Side-chain requirements of a minibinder against a bacterial surface antigen domain

A surface built from β-strands poses a twofold chemical problem for a helical binder. Its aromatic and aliphatic side chains call for close nonpolar packing, while any exposed backbone groups must be met by side chains, because a helix uses most of its own backbone hydrogen bonds internally. The site considered here, a set of largely hydrophobic strands with adjoining loops, belonged to a bacterial surface antigen (D15) domain-containing protein from Pseudomonadales.

The target sequence was: MDVLHASALAKGLYTIFDNHRFLGRLQAGGVATNSFEDVPPSLRFFAGGDQSVRGYGYETLSPENENGVPVGGRFLLVGSVEYQYQFADQWRAALFVDHGNAVNDLFDPLATGAGIGLRWISPVGPLRLDVAKGLNPEFGGGWRIHFSMGPEL

The starting minibinder, of 88 residues, was: DDIDKIIIILIKIIIIILSKETGNDELAKALEKFIDLLEDLLELQKESKDSSDSEEYKEEMKKIQKEFQKVFKELKKELNKVNEELDK

Predicted starting complex, target first:
């Protein structure tokens, strides 16, 4: 079995007038092989979760087997745009839209999540708290609370 | 400052309500531990402003950071359980 696995991630941050911040994220990946069914799941793509598409469970966005279990996709495409407003010295409010999926066909539907969040520049580093709605119930979208720590993007 | 405390209090209230509505008492406990550790860290940084190189400061900072990682993981785990309840 011959397998070629590749992915790329691009992130951008732009601050306007000191208190308006725009963030963008784009992630894409693919597996090229002569036998996809033999590709281990560890080399396949999954989407969903707090650094992917918010409003969906971690790694729940992918093609599913006959039992409805995520098995991983041939391709990954995830995009995100986020606007932040600094309303206090260490605090930002956030508004975001995430759009993506892991799919076997590049024309397969993508999932959308949208939400609001709070960003805190804390003594232990940047903290992020998000409330998101997955807008596609067919992909298991619902209300989710995401909590994460670390640099923006 | 006073804005920081107000926002933290509001977050505490929201998490307590969420913990009660989902029946996850451990979420509220994990949040209290997390906030207590942040307050300890802030006090340590304030007290050590002129003596940040002392061995006592380094030991206490390591202790707080180690406990913080445990509590952060616990808080995230409990929040994931709340998400599972929200999906029902």
């Amino acid at each position: 079995m011959d397998v070629l696995h590749a992915s790329a991630l691009a992130k951008g941050l732009y601050t306007i007038f000191d208190n308006h911040r725009f963030l963008g994220r784009l992630q894409a990946g693919g597996v090229a092989t002569n036998s996809f069914e033999d590709v281990p799941p560890s080399l396949r793509f999954f989407a969903g979760g707090d650094q992917s598409v918010r409003g969906y469970g971690y790694e729940t966005l992918s093609p599913e087997n006959e039992n409805g279990v995520p098995v991983g996709g041939r391709f990954l495409l995830v995009g995100s745009v986020e606007y932040q407003y600094q309303f206090a010295d260490q605090w930002r409010a956030a508004l975001f839209v995430d759009h993506g999926n892991a799919v076997n066909d590049l024309f397969d539907p993508l999932a959308t999540g949208a939400g609001i969040g709070l960003r805190w520049i804390s003594p232990v580093g940047p903290l992020r708290l998000d409330v998101a709605k997955g807008l596609n119930p067919e992909f298991g979208g619902g209300w989710r609370i995401h909590f994460s720590m670390g640099p923006e993007l | 400052d006073d804005i920081d405390k107000i926002i933290i209090i509001l977050i505490k209230i929201i998490i307590i309500i969420l913990s009660k509505e989902t029946g996850n008492d451990e979420l509220a406990k994990a949040l209290e531990k997390f906030i207590d550790l942040l307050e300890d860290l802030l006090e340590l940084q304030k007290e050590s402003k002129d003596s940040s190189d002392s061995e006592e400061y380094k030991e206490e900072m390591k202790k707080i950071q180690k406990e913080f990682q445990k509590v952060f993981k616990e808080l995230k785990k409990e929040l994931n359980k709340v998400n599972e309840e929200l999906d029902k």

All structures and binding outcomes came from computation, and none was measured. In the starting model, helix 1 lay against target F87, W91, L118 and W120, helix 2 reached the target loop at P123 and V124, and helix 3 followed the target strand from R144 to M149. Each design was compared with the baseline, the best sequence up to that point. Mutations always refer to the binder.

The first design, D4V+I7Y+F68W, was predicted to reduce binding. Binder D4 had hydrogen-bonded to target W91, I7 had rested against target F87 and W91, and F68 had covered target V124 and M149. The variant could not be placed reliably, so the removed hydrogen-bonding group and the two bulkier side chains were all possible causes.

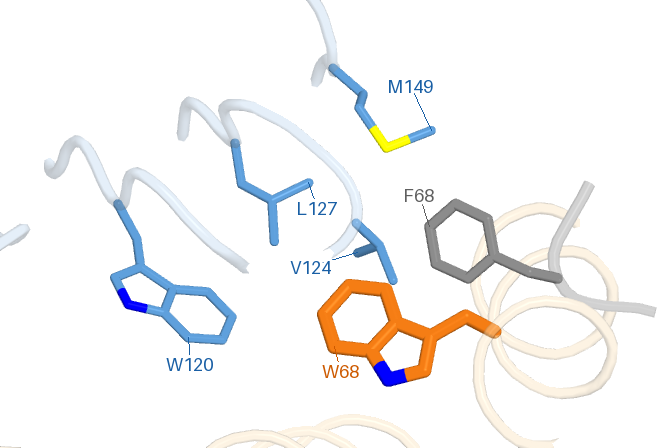
F68W is shown with target W120, V124, L127 and M149, with the old side chain in gray, the new one in orange and target residues in blue. Only one of the repeated predictions is pictured each time, with dashes for its possible hydrogen bonds; the text counts only contacts that most of the models share.

The design L42G+L75Q+N83W gave a large loss of predicted affinity and no dependable complex. Binder L42 and L75 had supplied nonpolar contacts to target P123 and F147, respectively, which glycine and glutamine would be expected to replace poorly. Tryptophan also removed the amide through which binder N83 had bonded to the backbone of target I145.

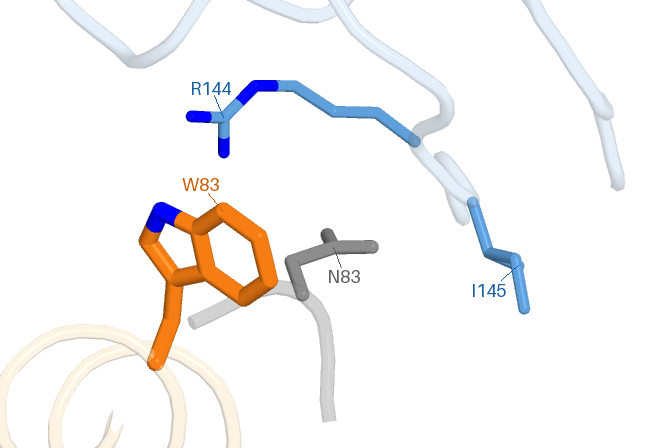
N83W is shown beside target R144 and I145, with the variant superimposed on the earlier pose.

When the binder carried D4E+L75Y, it was predicted to bind far less strongly, and its position became uncertain. Glutamate lengthened the side chain that had reached target W91, while tyrosine brought a hydroxyl to a nonpolar contact with target F147. Either altered reach or added polarity might have been responsible.

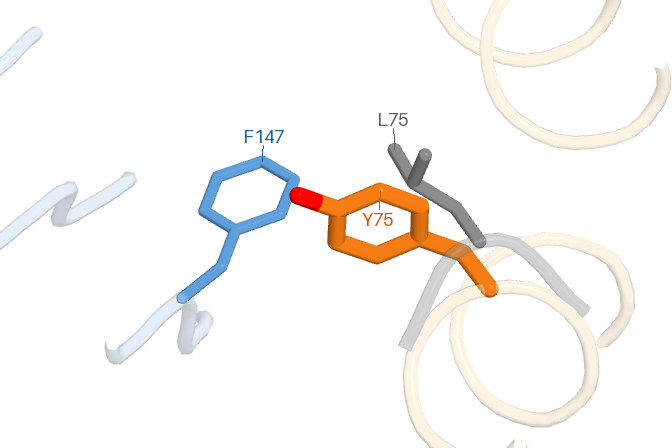
L75Y is shown with target F147.

Once I8L+L38A+L41F was introduced, the design became a tighter binder in the prediction. Binder residue 8 shifted from target W120 to W91, and A38 kept target W120 but gave up V124. Binder F41 spanned target P123 and W120, perhaps using room freed by the alanine. Elsewhere, binder F34 exchanged target F147 for W120, while Q45 and Q65 gained hydrogen bonds to target Q90 and the P123 backbone, respectively. This design became the baseline.

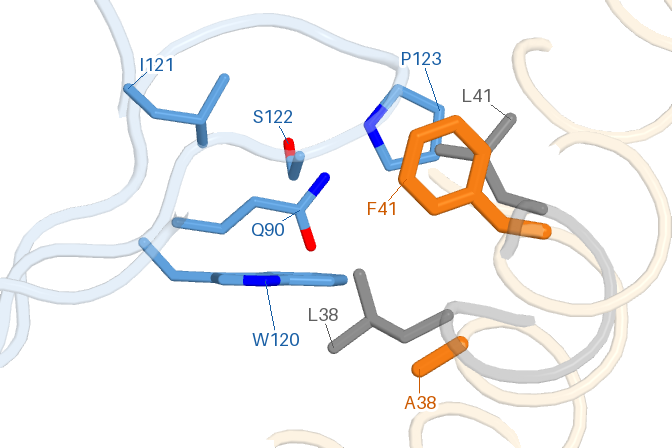
L41F and L38A are shown near target Q90, W120 and P123, with the old binder superimposed on the new pose.

With F34D+F72H+V82L, the target was expected to be held far more weakly. Binder F34 had contacted target W120 and L127, F72 had covered target L127 and F147 through M149, and V82 had only grazed target I145. No trustworthy arrangement emerged, plausibly because charged or polar groups replaced two phenylalanines facing a hydrophobic surface.

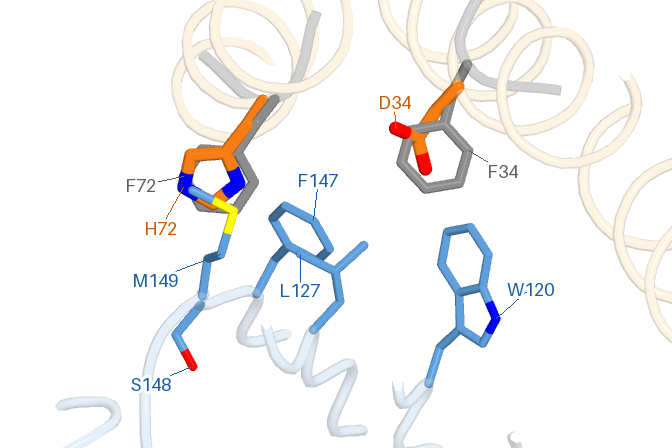
F72H and F34D are shown with target W120, L127, F147, S148 and M149.

For F41N+Q69L, the prediction was sharply reduced binding, without a well-defined complex. Asparagine placed an amide where binder F41 had met target W120 and P123, and burying it could have carried a desolvation cost. Binder Q69 had lain against target V124, however, and its replacement could not be judged separately.

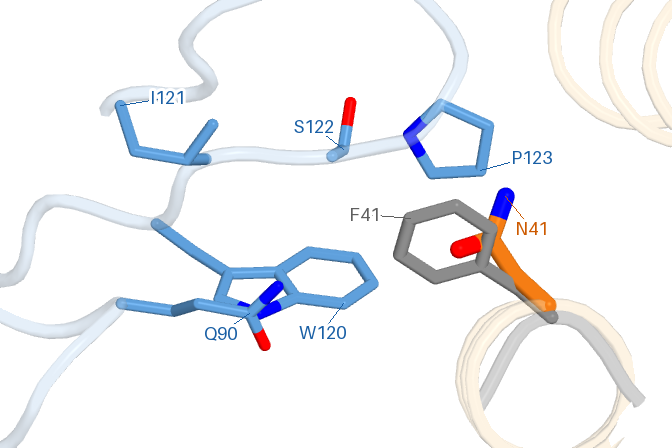
F41N is shown near target W120 and P123, with the variant superimposed on the earlier pose.

The pair I7F+D87W produced a large drop in computed affinity and left the binding geometry unresolved. It removed the salt bridge from binder D87 to target R144 and put a rigid ring where I7 had fitted against target F87 and W91. Crowding at that aromatic pair was one possible explanation.

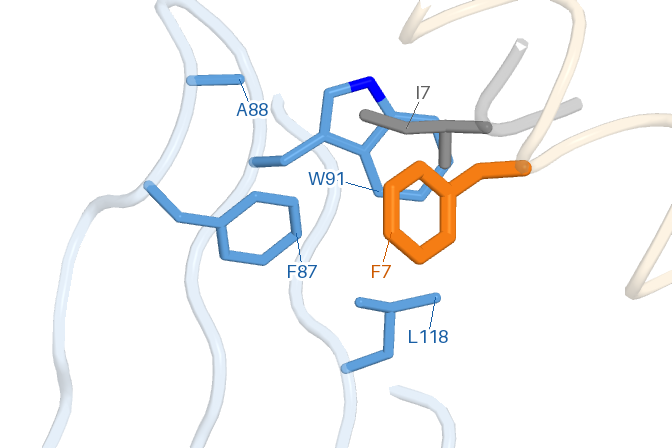
I7F is shown with target F87, A88, W91 and L118.

Mutated to K76R+L79F+L86P, the binder was predicted to bind much less strongly. Binder K76 had both paired with target D50 and hydrogen-bonded to the F147 backbone. Binder L79 had contacted target I145 and F147, and L86 had met target W143. The variant had no reliable placement. Arginine preserved charge but changed geometry, phenylalanine added bulk, and proline may have disrupted the end of helix 3.

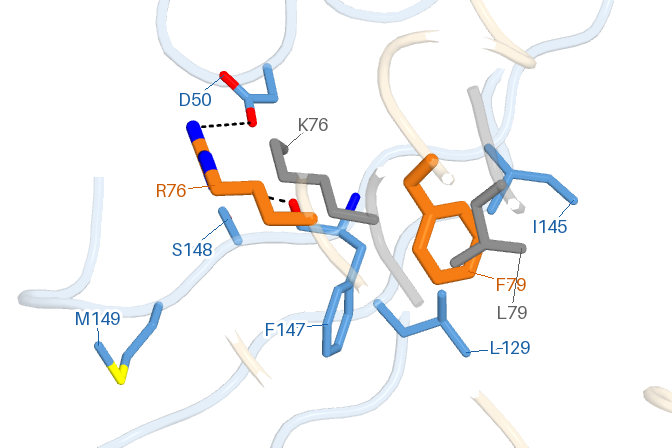
L79F and K76R are shown near target D50, L129, I145 and F147.

After E21A+F41A+D87S was introduced, modelled binding became tighter. Binder residue 21 had no persistent target contact in either form, A41 retained target P123 but not W120, and S87 only brushed target R144. Binder L8 and L42 now reached target W120 and F34 returned to target F147, although the hydrogen bonds from binder Q45 and Q65 disappeared. Repacking may have outweighed these losses, but the contacts did not settle the cause. All three mutations entered the baseline.

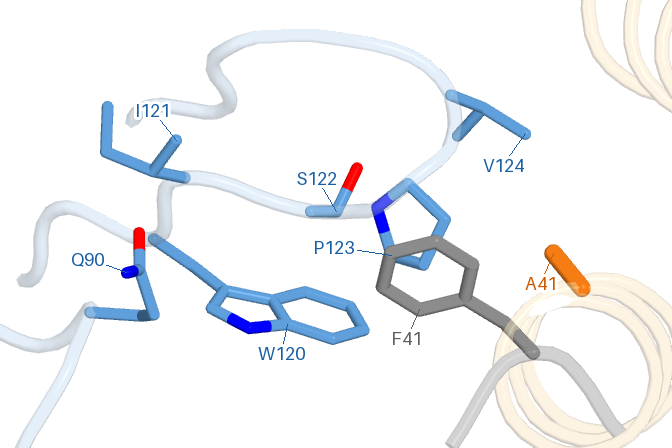
F41A is shown near target W120, P123 and V124.

Had D4E+L86Y been adopted, the target would have been held far more weakly, according to the prediction. Binder E4 lost the hydrogen bond to target W91 and only skirted D89, Q90 and W91, while Y86 lost leucine's marginal contact with target W143. D4E had now accompanied two large losses, suggesting that the longer acid fitted poorly, perhaps through its approach to the like-charged target D89.

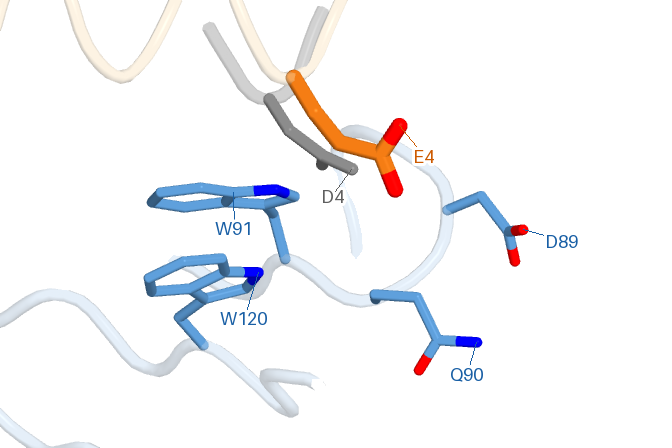
D4E is shown with target D89, Q90, W91 and W120.

The design I3V+F34M+E84Y was predicted to leave binding essentially unchanged. Binder residue 3 remained at the fringe of target A88, and residue 84 still had no stable partner. Binder M34 kept target F147 but lost L127. Binder Q65 regained its bond to the target P123 backbone as L79 left target F147. A flexible nonpolar residue thus seemed tolerable at position 34, but the baseline was retained.

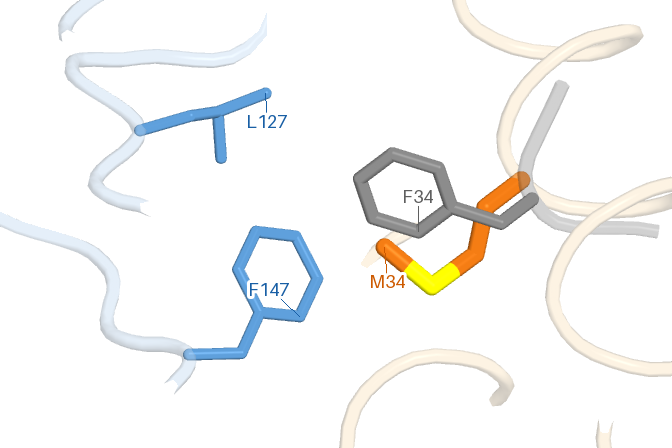
F34M is shown with target L127 and F147.

The variant F68W+K76I showed a loss of predicted affinity. Binder W68 kept target V124 and L127 but not M149. Binder I76 lay against target F147 but could form neither the salt bridge to D50 nor the backbone hydrogen bond, and binder L79 lost its contact with that phenylalanine. The missing polar bonds offered a likely explanation, although F68W had also appeared in an earlier unfavorable design.

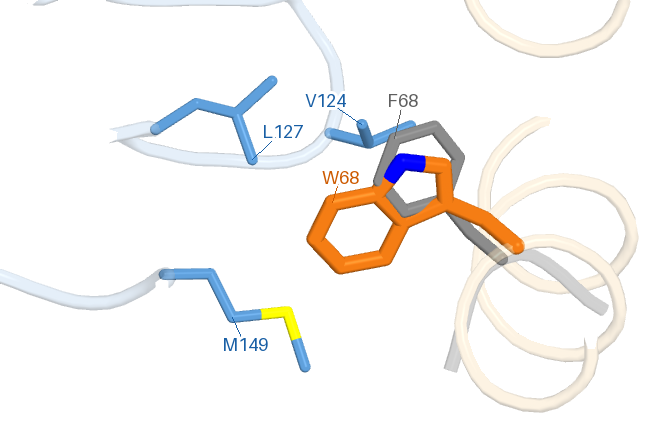
F68W is shown with target V124, L127 and M149.

When I7T+A38K was applied, the binder was expected to bind far less strongly. Binder T7 still met target F87 and W91, and K38 kept target W120 while adding S122 and a hydrogen bond to Q90. Binder I3 gained target F87 and A88, but D4 switched its hydrogen bond from target W91 to the D89 backbone. Binder L42 and L79 lost target W120 and I145, respectively. The added contacts apparently did not repay these losses and the cost of polar groups beside aromatic rings.

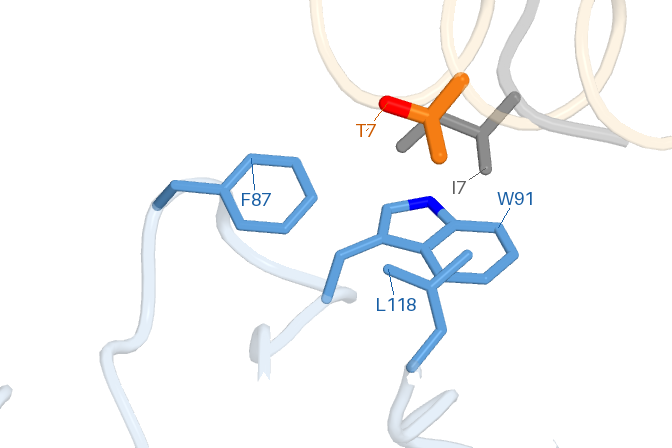
I7T is shown with target F87, W91 and L118.

Once D4T+Q65R was in place, the design became a tighter predicted binder. Binder T4 hydrogen-bonded to target Q90 and W91 and rested against W91 and W120, consistent with threonine offering both a hydroxyl and a methyl group. Binder R65 kept target V124 and bonded to the P123 backbone. Binder I3 gained target A88, whereas I11 lost target W91 and L118. Both mutations were carried forward, their separate contributions unknown.

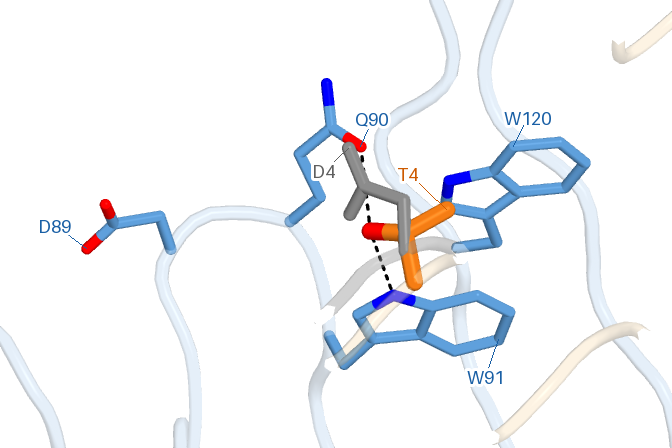
D4T is shown with target D89, Q90, W91 and W120.

With F34L+L75F, the target was predicted to be held more tightly. Binder L34 gave up target L127 and only grazed F147, while F75 maintained contact with target F147, so an aromatic ring had in effect moved from helix 2 to helix 3. Binder I11 gained target L129, and T4 lost its bond to target Q90 and its packing against W91. The exchange may have improved the fit around target F147, and it was retained.

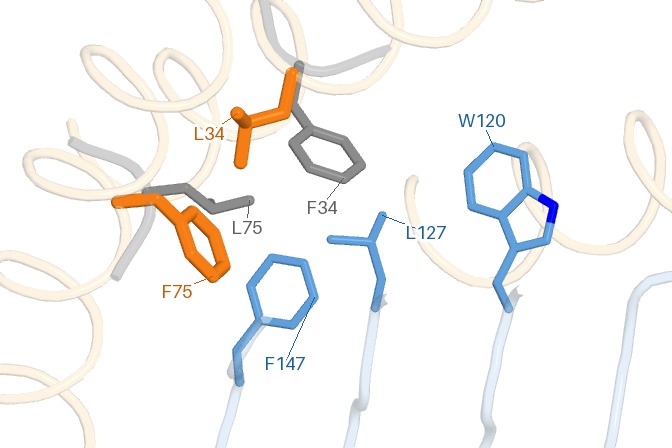
F34L and L75F are shown with target W120, L127 and F147.

This last design was the best overall, with predicted binding far better than that of the start, from which it differed by D4T+I8L+E21A+F34L+L38A+L41A+Q65R+L75F+D87S. Its interface was modelled with confidence and included a salt bridge from binder E84 to target R144.

Its sequence was: DDITKIILILIKIIIIILSKATGNDELAKALEKLIDLAEDALELQKESKDSSDSEEYKEEMKKIRKEFQKVFKEFKKELNKVNEELSK

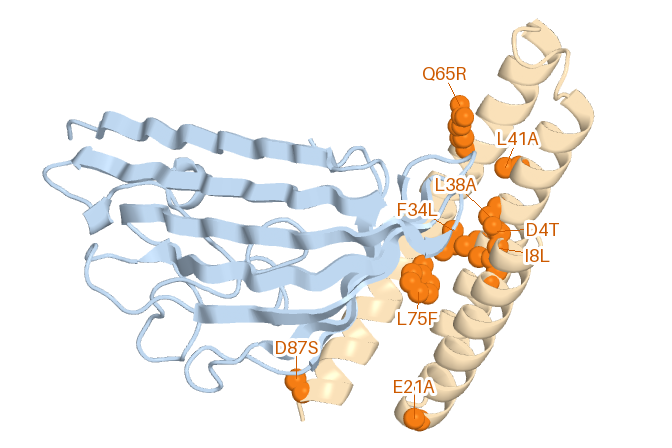
The final complex is shown with the target in pale blue, the binder in pale orange and side chains that differ from the start as orange spheres.

Because every design combined mutations, preferences at single positions remained inferences. The predictions favored a nonpolar binder face, with I7 against target F87 and W91, L8 and L42 against target W120, and small alanines at binder positions 38 and 41 beside target W120 and P123. On helix 3, they favored phenylalanines at 68, 72 and 75 and leucine at 79, covering target V124, I145, F147 and M149. Binder position 34 accepted phenylalanine, methionine or leucine. Around this face, the favored polar residues were a short hydrogen-bonding threonine at 4 for target W91, lysine at 76 for target D50 and the F147 backbone, and arginine at 65 and asparagine at 83 for the target backbone at P123 and I145. The predictions disfavored designs with polar or charged replacements at binder positions 7, 34, 38, 41, 72 or 75, larger rings at 7 or 68, glutamate at 4, glycine or proline within the helices, or loss of the backbone-binding groups at 76 and 83.